# Fitting a minibinder to RecX

The target is the regulatory protein RecX from the Microgenomates group: MSKITSVMQRLYRLISIRQRSEKEIRDYFRIKNQRAKIKGKETYNDEVIEATIKKLKELRLINDLEFAKAWIQARSKKKGIRAIKPELFQKGISKEIIEEVTSNKKQDTNEEEIAARLLEKKINSWKNLEPLKFKKKAYEFLMRRGFEYDIVKDVIEKFVKRDYN

The starting design is a 91-residue minibinder: ELDDVDREMTGGKGGYEDEDDPDLDIEDVVDSAGYMLPSLLTVIRRVGEESPDTMTAEEYAEFVRKLIAQSRADFDRLAEILARLWEKKKQ

Predicted complex (target, then binder):
């Protein structure tokens, strides 16, 4: 069994848990090589690494654009774009791809609905607060999760009008 | 064939990025886990599509069985997180 075929079987397992960015696959090899050097074992050379990356792309098992789209879809249930962008940078997604996947107008509308839903879950915990204190807590909560300021402002104003008359 | 690095890279907190979020609830964890099964099925499908001349039917079936058996740890970790949140909810 070739080195590429053998490592591909290990990478199938890694990818089956969730989609991986190209950087995550390269980090896998970096860590494997570090451990192999410590144990005096053979490392994966650059030719094997690049051939493996190429093969994974040919199989469509890694794709940074598809990764970024899926990451946003999954993370947007709890977070706004301002929190998700740094996550994508940490996964090695290019600035060009990040801008492409975060400039969608439909995502702005969905973000307001998600922020409202998250705030609704907090209503019981904050039901005894004065309107000014409620606004401050709600603002801090939603801004911490990375929602855009205009969205946060609109959501909070709607809740104050609804619940405080 | 899997070694300690493979298990560490797959078995840790890599399945759910926000495990330490103090606002995490049961619905959030279940919703986030929704990509685990599609990812497994995608690997199974795409390997099958690209390997018809390099695997027998039995070899492919054994690959599928091994991959599913290895994924058990992922779902066990999910169950542990949910159980912790369930106990937190009772307080």
């Amino acid at each position: 069994m070739s080195k590429i075929t053998s490592v591909m079987q290990r990478l199938y397992r890694l990818i089956s848990i969730r989609q991986r960015s190209e950087k995550e696959i390269r980090d896998y090899f970096r860590i494997k090589n570090q451990r192999a050097k410590i144990k005096g074992k053979e490392t994966y050379n650059d030719e094997v690494i690049e051939a493996t990356i190429k093969k994974l792309k040919e199989l469509r098992l890694i794709n940074d654009l598809e990764f970024a789209k899926a990451w946003i879809q999954a993370r947007s249930k709890k977070k706004g774009i301002r929190a998700i962008k740094p996550e994508l940078f940490q996964k090695g997604i290019s600035k060009e791809i990040i801008e492409e996947v975060t400039s969608n107008k439909k995502q702005d509308t969905n973000e307001e609905e998600i922020a409202a839903r998250l705030l609704e879950k907090k209503i019981n915990s904050w039901k005894n607060l004065e309107p000014l204190k409620f606004k401050k807590k709600a603002y801090e909560f939603l801004m911490r999760r990375g929602f855009e300021y205009d969205i946060v402002k609109d959501v909070i104003e709607k809740f104050v009008k609804r619940d405080y008359n | 064939e899997l070694d300690d690095v493979d298990r560490e890279m797959t078995g840790g907190k890599g399945g759910y990025e926000d495990e330490d979020d103090p606002d995490l609830d049961i619905e959030d964890v279940v919703d986030s886990a929704g990509y685990m099964l599609p990812s497994l099925l995608t690997v199974i499908r795409r390997v099958g599509e690209e390997s018809p001349d390099t695997m027998t039917a039995e070899e492919y079936a054994e690959f599928v069985r091994k991959l599913i058996a290895q994924s058990r740890a992922d779902f066990d970790r999910l169950a542990e997180i949910l159980a912790r949140l369930w106990e937190k909810k009772k307080q």

The site on RecX is rich in positive charge. It centers on the stretch from Arg10 to Arg18, which includes Tyr12, Ser16 and Ile17. The binder's first helix lies by target Tyr28, Lys32 and Arg35, its second reaches across to target Leu59, Arg60 and Leu61, and its third sits against target Tyr12 and Arg13.

Every structure and verdict here comes from computation, and no affinity has been measured. Each variant mutates the binder and is compared with the parent sequence, meaning the best design up to that point.

## 1. What does Asp23Met/Leu40Lys do?

Binder Asp23 forms salt bridges with target Lys122 and Arg144 and touches Phe141. Leu40 rests on target Ser16, and their backbones share a hydrogen bond. The variant comes out far behind in the prediction and is dropped. It cannot be placed reliably on RecX, so its contacts are unknown. Removing an acid and adding a base plausibly suits this positive surface poorly.

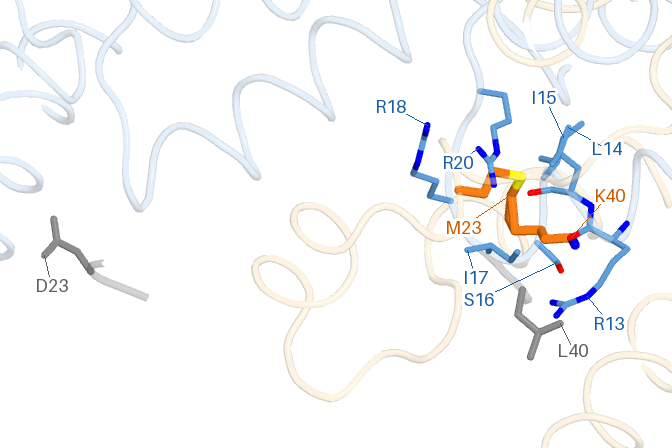
Asp23Met/Leu40Lys overlaid on the parent's pose near target Ser16, Ile17 and Arg18, with old side chains gray, new ones orange and target residues blue. Throughout, dashed lines are the polar contacts of just the one model drawn; the text follows the consensus of the predictions, so the two can differ.

## 2. How does Glu1Leu/Tyr35Met fare?

Glu1 makes a backbone hydrogen bond to target Arg10, while Tyr35 lies against target Arg18 and Ala74. The prediction is essentially unchanged, so the parent stays. Leu1 only grazes Arg10 and Met35 finds no lasting partner, which suggests the original contacts contribute little at this stage.

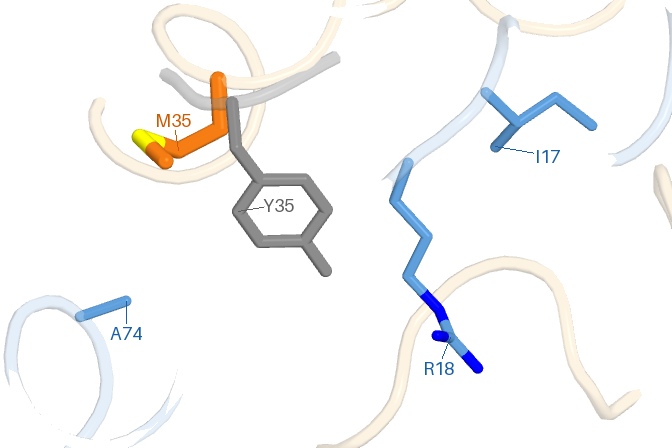
Tyr35Met beside target Ile17, Arg18 and Ala74.

## 3. What happens with Glu8Asp/Asp28Leu?

Glu8 pairs with target Arg35, and Asp28 leans on target Lys78. This variant is predicted to bind worse and is set aside. The binder settles differently: Asp8 pairs with target Arg18 and Arg20 but sits near the like-charged Glu24, while Leu28 still touches Lys78. Binder Asp3 loses its salt bridges to target Arg10 and Lys32, so the move may cost more than it gains.

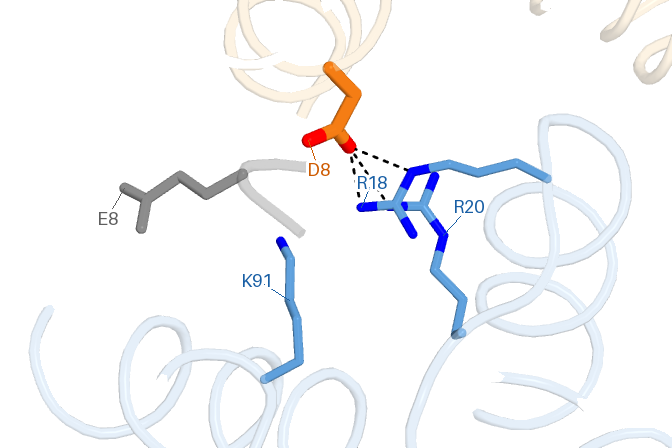
Glu8Asp near target Arg18, Arg20 and Lys91, with the old binder overlaid on the new pose.

## 4. What about Asp6Glu/Thr54Ser?

Asp6 forms salt bridges with target Arg10 and Lys32 and a hydrogen bond with Tyr28. Thr54, in a loop, has no regular partner on RecX. The pair comes out ahead in the prediction and becomes the parent sequence.

Glu6 touches only target Leu14 in this model, and Ser54 remains unengaged. Elsewhere, binder Met9 meets target Glu24, Asp28 makes a backbone hydrogen bond to target Lys78, and Glu50 pairs with target Lys55. These small adjustments may help, but neither mutation can be credited alone.

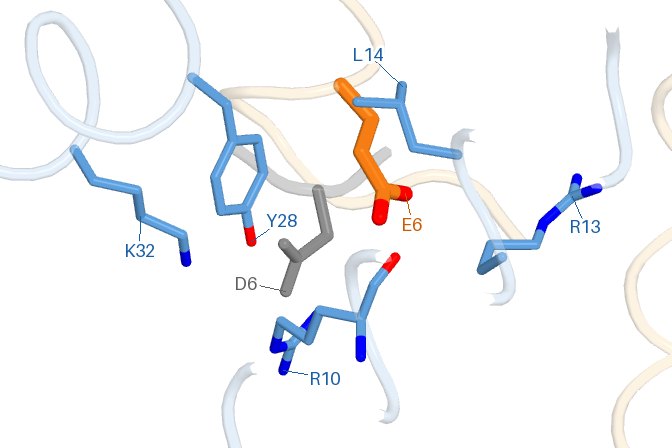
Asp6Glu among target Arg10, Leu14, Tyr28 and Lys32.

## 5. Is Leu40Phe an improvement?

Leu40 contacts target Ser16 and hydrogen-bonds to it, backbone to backbone. Phenylalanine is predicted to destabilize the complex and is not kept. Both interactions survive, but binder Asp28 and Ser32 lose hydrogen bonds to target Lys78. The larger ring may nudge the second helix, though the local contacts offer no clear explanation.

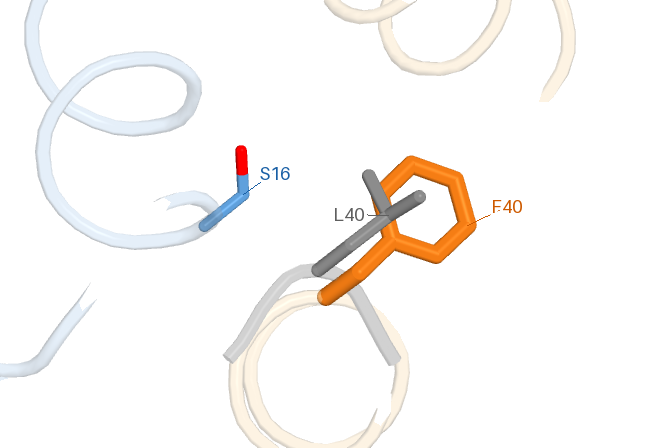
Leu40Phe next to target Ser16.

## 6. Where does Glu6Met/Leu67Tyr lead?

Glu6 touches target Leu14, and Leu67 sits against target Arg13 and Ser16. The variant falls behind in the prediction, leaving the parent in place. Met6 reaches target Arg10, Leu11, Leu14 and Tyr28, while Tyr67 contacts Tyr12 and Arg13 and hydrogen-bonds to the backbone of Gln9. These added contacts may not make up for removing a negative charge near Arg10 and Lys32, though the tyrosine could also be responsible.

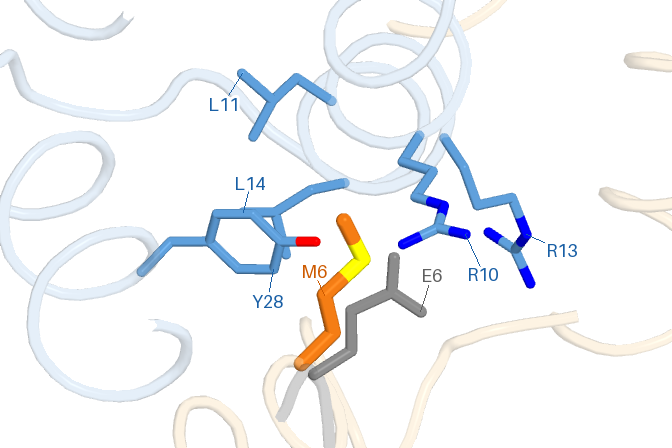
Glu6Met among target Arg10, Leu11, Leu14 and Tyr28.

## 7. What comes of Val47Phe?

Val47 rests against target Tyr12. With phenylalanine there, predicted binding is far worse, and the mutation is discarded. Phe47 still meets Tyr12, but binder Leu40 loses its packing against target Ser16, and two hydrogen bonds to target Lys78 disappear. The ring is probably too bulky and props the helix away from RecX.

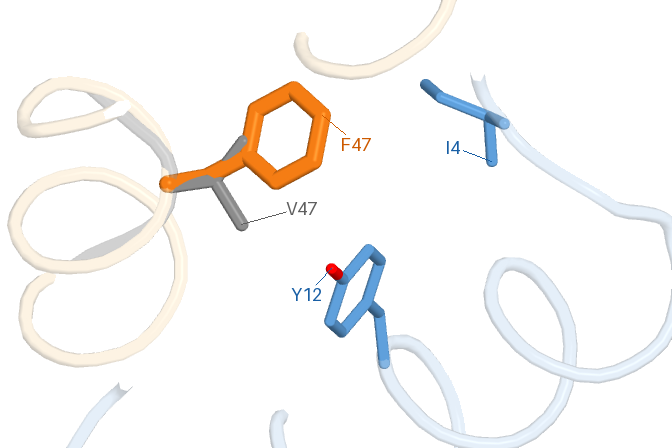
Val47Phe with target Ile4 and Tyr12.

## 8. How does Val43Leu compare?

Val43 nestles among target Tyr12, Ile15 and Ser16. Leucine comes out behind in the prediction, so valine stays. Leu43 trades Ile15 for target Leu61, while binder Leu40 slips off Ser16 and Leu67 off Arg13. Even one extra carbon appears to disturb the fit around this spot.

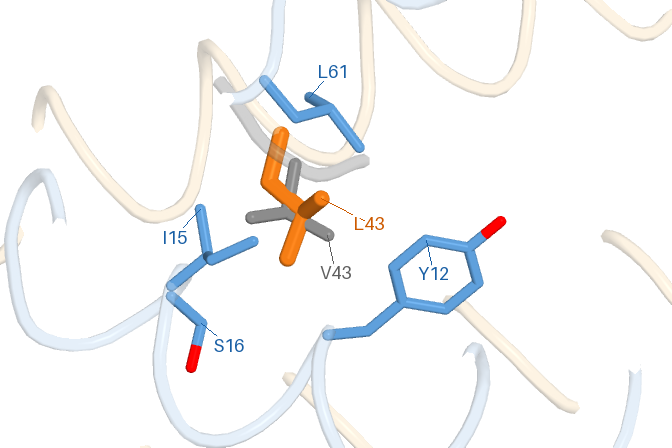
Val43Leu among target Tyr12, Ile15, Ser16 and Leu61.

## 9. What is the effect of Arg46His/Gln70Leu?

Arg46 lies along target Arg60 and Leu61, despite sharing Arg60's charge. Gln70 touches target Arg13 and makes a backbone hydrogen bond to it. The pair is predicted to destabilize the complex greatly and is rejected. His46 keeps both neighbors and hydrogen-bonds to the backbone of target Leu59, while Leu70 touches Arg13 without the hydrogen bond. Losing that bond or arginine's reach could each matter.

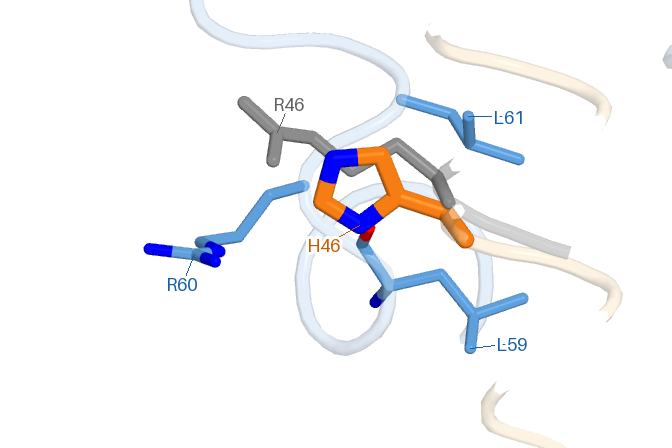
Arg46His beside target Leu59, Arg60 and Leu61.

## 10. What does Glu8Ala do?

Glu8, in the first helix, forms a salt bridge with target Arg35. The alanine variant is predicted to bind better and takes over as the parent sequence.

Ala8 itself has no persistent contact with RecX. However, binder Glu6 now touches target Arg10, and Gly14 and Gly15 make backbone hydrogen bonds to target Arg18. Alanine favors helices and may help this segment settle, while binder Asp4 pairs with Arg35. Aspartate, tried here in variant 3, is a poorer helix former.

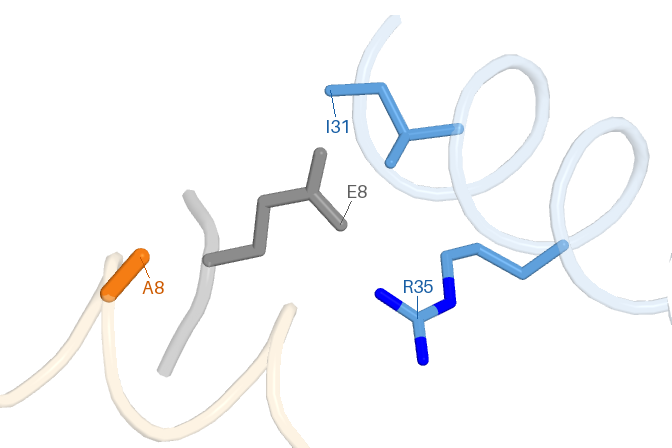
Glu8Ala near target Ile31 and Arg35.

## 11. How does Asp4Tyr/Leu67Pro turn out?

Asp4 forms a salt bridge with target Arg35, and Leu67 now lies against target Tyr12. The prediction puts this variant behind, and it goes no further. Tyr4 touches Arg35 but cannot pair with its charge, and Pro67 only brushes target Arg13 and Ser16. Proline may also distort the third helix, where Gln70 loses its hydrogen bond to Arg13.

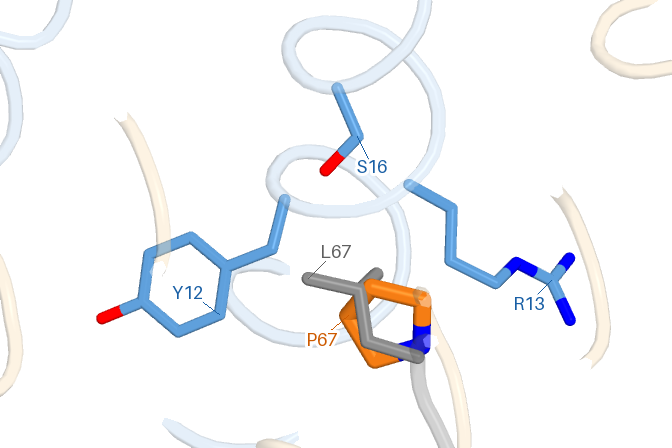
Leu67Pro near target Tyr12, Arg13 and Ser16.

## 12. What happens with Glu6Asn?

In the current parent, Glu6 forms salt bridges with target Arg10 and Lys32, hydrogen-bonds to Tyr28 and touches Leu14. Asparagine is predicted to bind worse, so glutamate remains. Asn6 retains only the Leu14 contact. Together with the methionine in variant 6, this suggests that the position needs a negative charge.

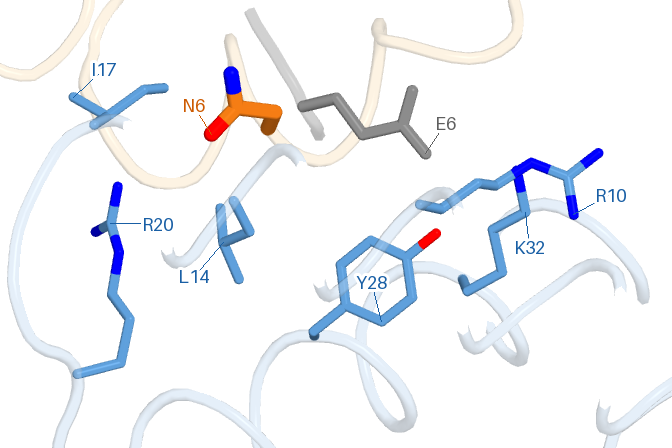
Glu6Asn among target Arg10, Leu14, Tyr28 and Lys32.

## 13. What about Asp21Glu/Leu40Phe?

Asp21 has no consistent partner in this parent, and Leu40 still holds target Ser16. The combination lands far behind in the prediction and is dropped. Glu21 finds no partner either, and Phe40 keeps the Ser16 interactions, but the binder repositions and Val5 leaves target Tyr28 and Ile31. Phe40 is a suspect, given variant 5, although Glu21 may add to the loss.

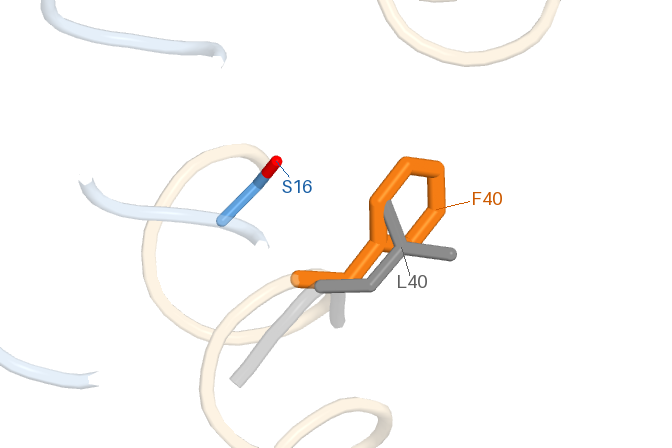
Leu40Phe with target Ser16.

## 14. How does Arg46Gln fare?

Arg46 now forms a salt bridge with target Glu66 and hydrogen-bonds to the backbone of Arg60, while lying along Arg60 and Leu61. Glutamine is predicted to destabilize the complex, and the parent stands. Gln46 preserves the packing but makes neither polar interaction. Those bonds apparently outweigh the repulsion between the two arginines.

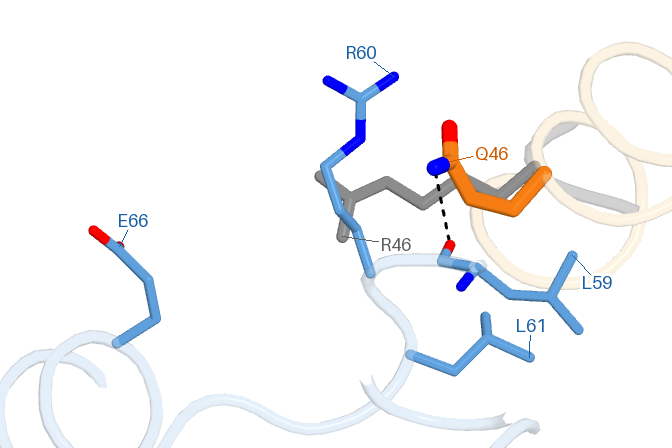
Arg46Gln near target Arg60, Leu61 and Glu66.

## 15. Where does Thr10Val/Pro38Asp lead?

Thr10 touches target Ile17, while Pro38, in the second helix, makes no sustained contact with RecX. These mutations are predicted to stabilize the complex, and both enter the parent sequence.

Val10 keeps the Ile17 contact, and Asp38 gains no partner. Binder Met36 also reaches Ile17, Met9 meets target Arg20, and Tyr35 hydrogen-bonds to target Lys77. Swapping a hydroxyl for a methyl should suit the nonpolar Ile17, and removing proline may steady the helix, but the two effects cannot be separated.

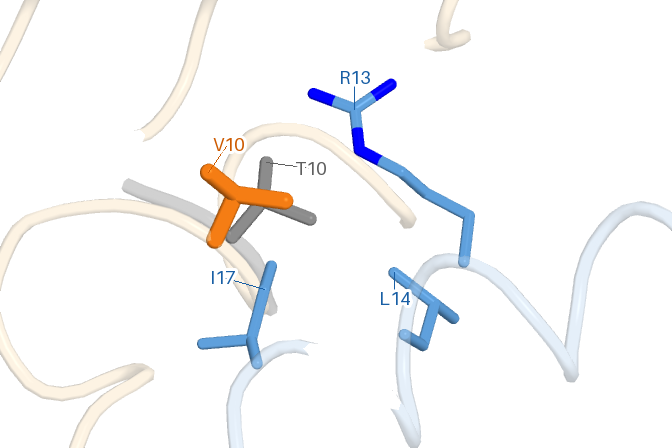
Thr10Val beside target Arg13, Leu14 and Ile17.

## 16. What comes of Glu50Asn/Asp74Phe?

Glu50 pairs with target Arg60 and touches Leu59. Asp74 pairs with target Arg13 and touches Ile17. Predicted binding is worse, so neither mutation is carried forward. Asn50 keeps only Leu59, and Phe74 loses steady hold of RecX. The two missing salt bridges are the likely cost.

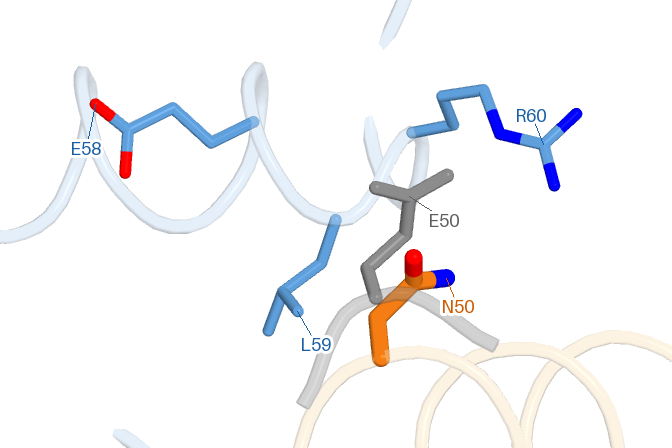
Glu50Asn near target Glu58, Leu59 and Arg60.

## 17. How does Phe63Val/Lys66Leu compare?

Phe63 sits against target Tyr12, and Lys66 just skims target Gln9. The variant trails by a wide margin in the prediction and is set aside. Val63 still touches Tyr12, while Leu66 is disengaged. Binder Glu6 and Arg46 lose their salt bridges to target Lys32 and Glu66, respectively. Shrinking Phe63 may loosen the packing around Tyr12 or the binder's own core, though Leu66 cannot be ruled out.

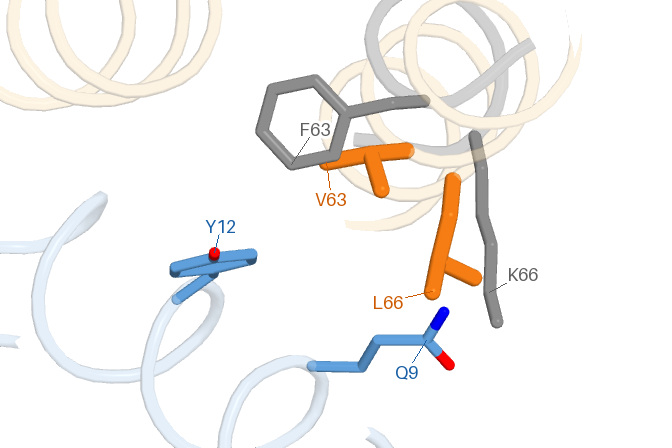
Phe63Val/Lys66Leu beside target Gln9 and Tyr12.

## 18. What is the effect of Arg46Asp/Leu67His?

Arg46 engages target Arg60, Leu61 and Glu66, while Leu67 contacts target Tyr12 and Arg13. This pair is predicted to bind far worse and is not adopted. Asp46 hardly reaches target Leu59, Arg60 and Leu61, and His67 keeps only Tyr12. Like histidine and glutamine, aspartate lacks arginine's length and reliable positive charge, which probably explains part of the drop.

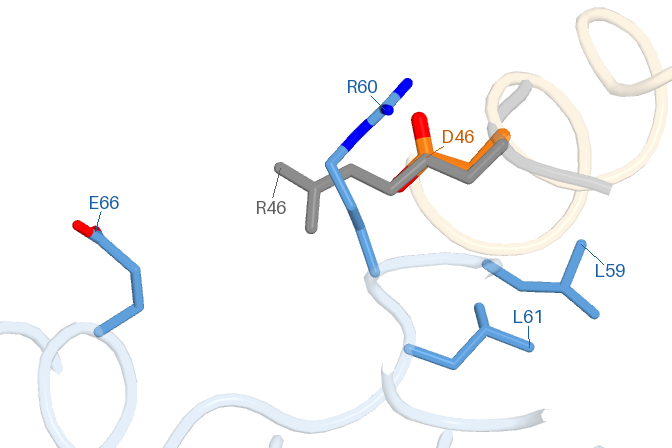
Arg46Asp near target Leu59, Arg60, Leu61 and Glu66.

## The resulting design

The best design is variant 15, which carries Asp6Glu/Glu8Ala/Thr10Val/Pro38Asp/Thr54Ser. It comes out far ahead of the starting design in the prediction, and its interface is modelled with confidence.

Its sequence is: ELDDVERAMVGGKGGYEDEDDPDLDIEDVVDSAGYMLDSLLTVIRRVGEESPDSMTAEEYAEFVRKLIAQSRADFDRLAEILARLWEKKKQ

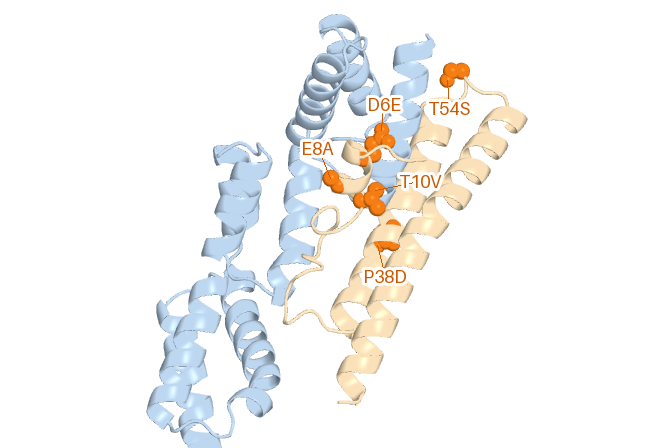
The whole complex, with RecX pale blue, the binder pale orange and side chains that differ from the start as orange spheres.

## What does RecX want from a binder?

The predictions favor a closely fitted nonpolar center. Binder Val43, Val47, Phe63 and Leu67 surround target Tyr12, Leu40 rests on target Ser16, and Val10 and Met36 cover target Ile17. Positions 43 and 47 prefer valine to the larger residues tried, and position 40 prefers leucine to phenylalanine. Every variant that replaces Phe63 or Leu67 falls behind, though always with a second mutation.

Around that center, the predictions favor acids that reach RecX's basic residues. The clearest case is Glu6, facing target Arg10 and Lys32. Asp4, Asp23, Glu50 and Asp74 also form salt bridges, although they were only changed in pairs. Position 46 is the exception, where a long, positive arginine reaches target Glu66 and the backbone of Arg60.

Not every salt bridge is needed, since alanine beats glutamate at position 8 in the prediction. The changes to avoid are extra bulk in the center, loss of charge at positions 6 and 46, and probably proline within the contacting helices.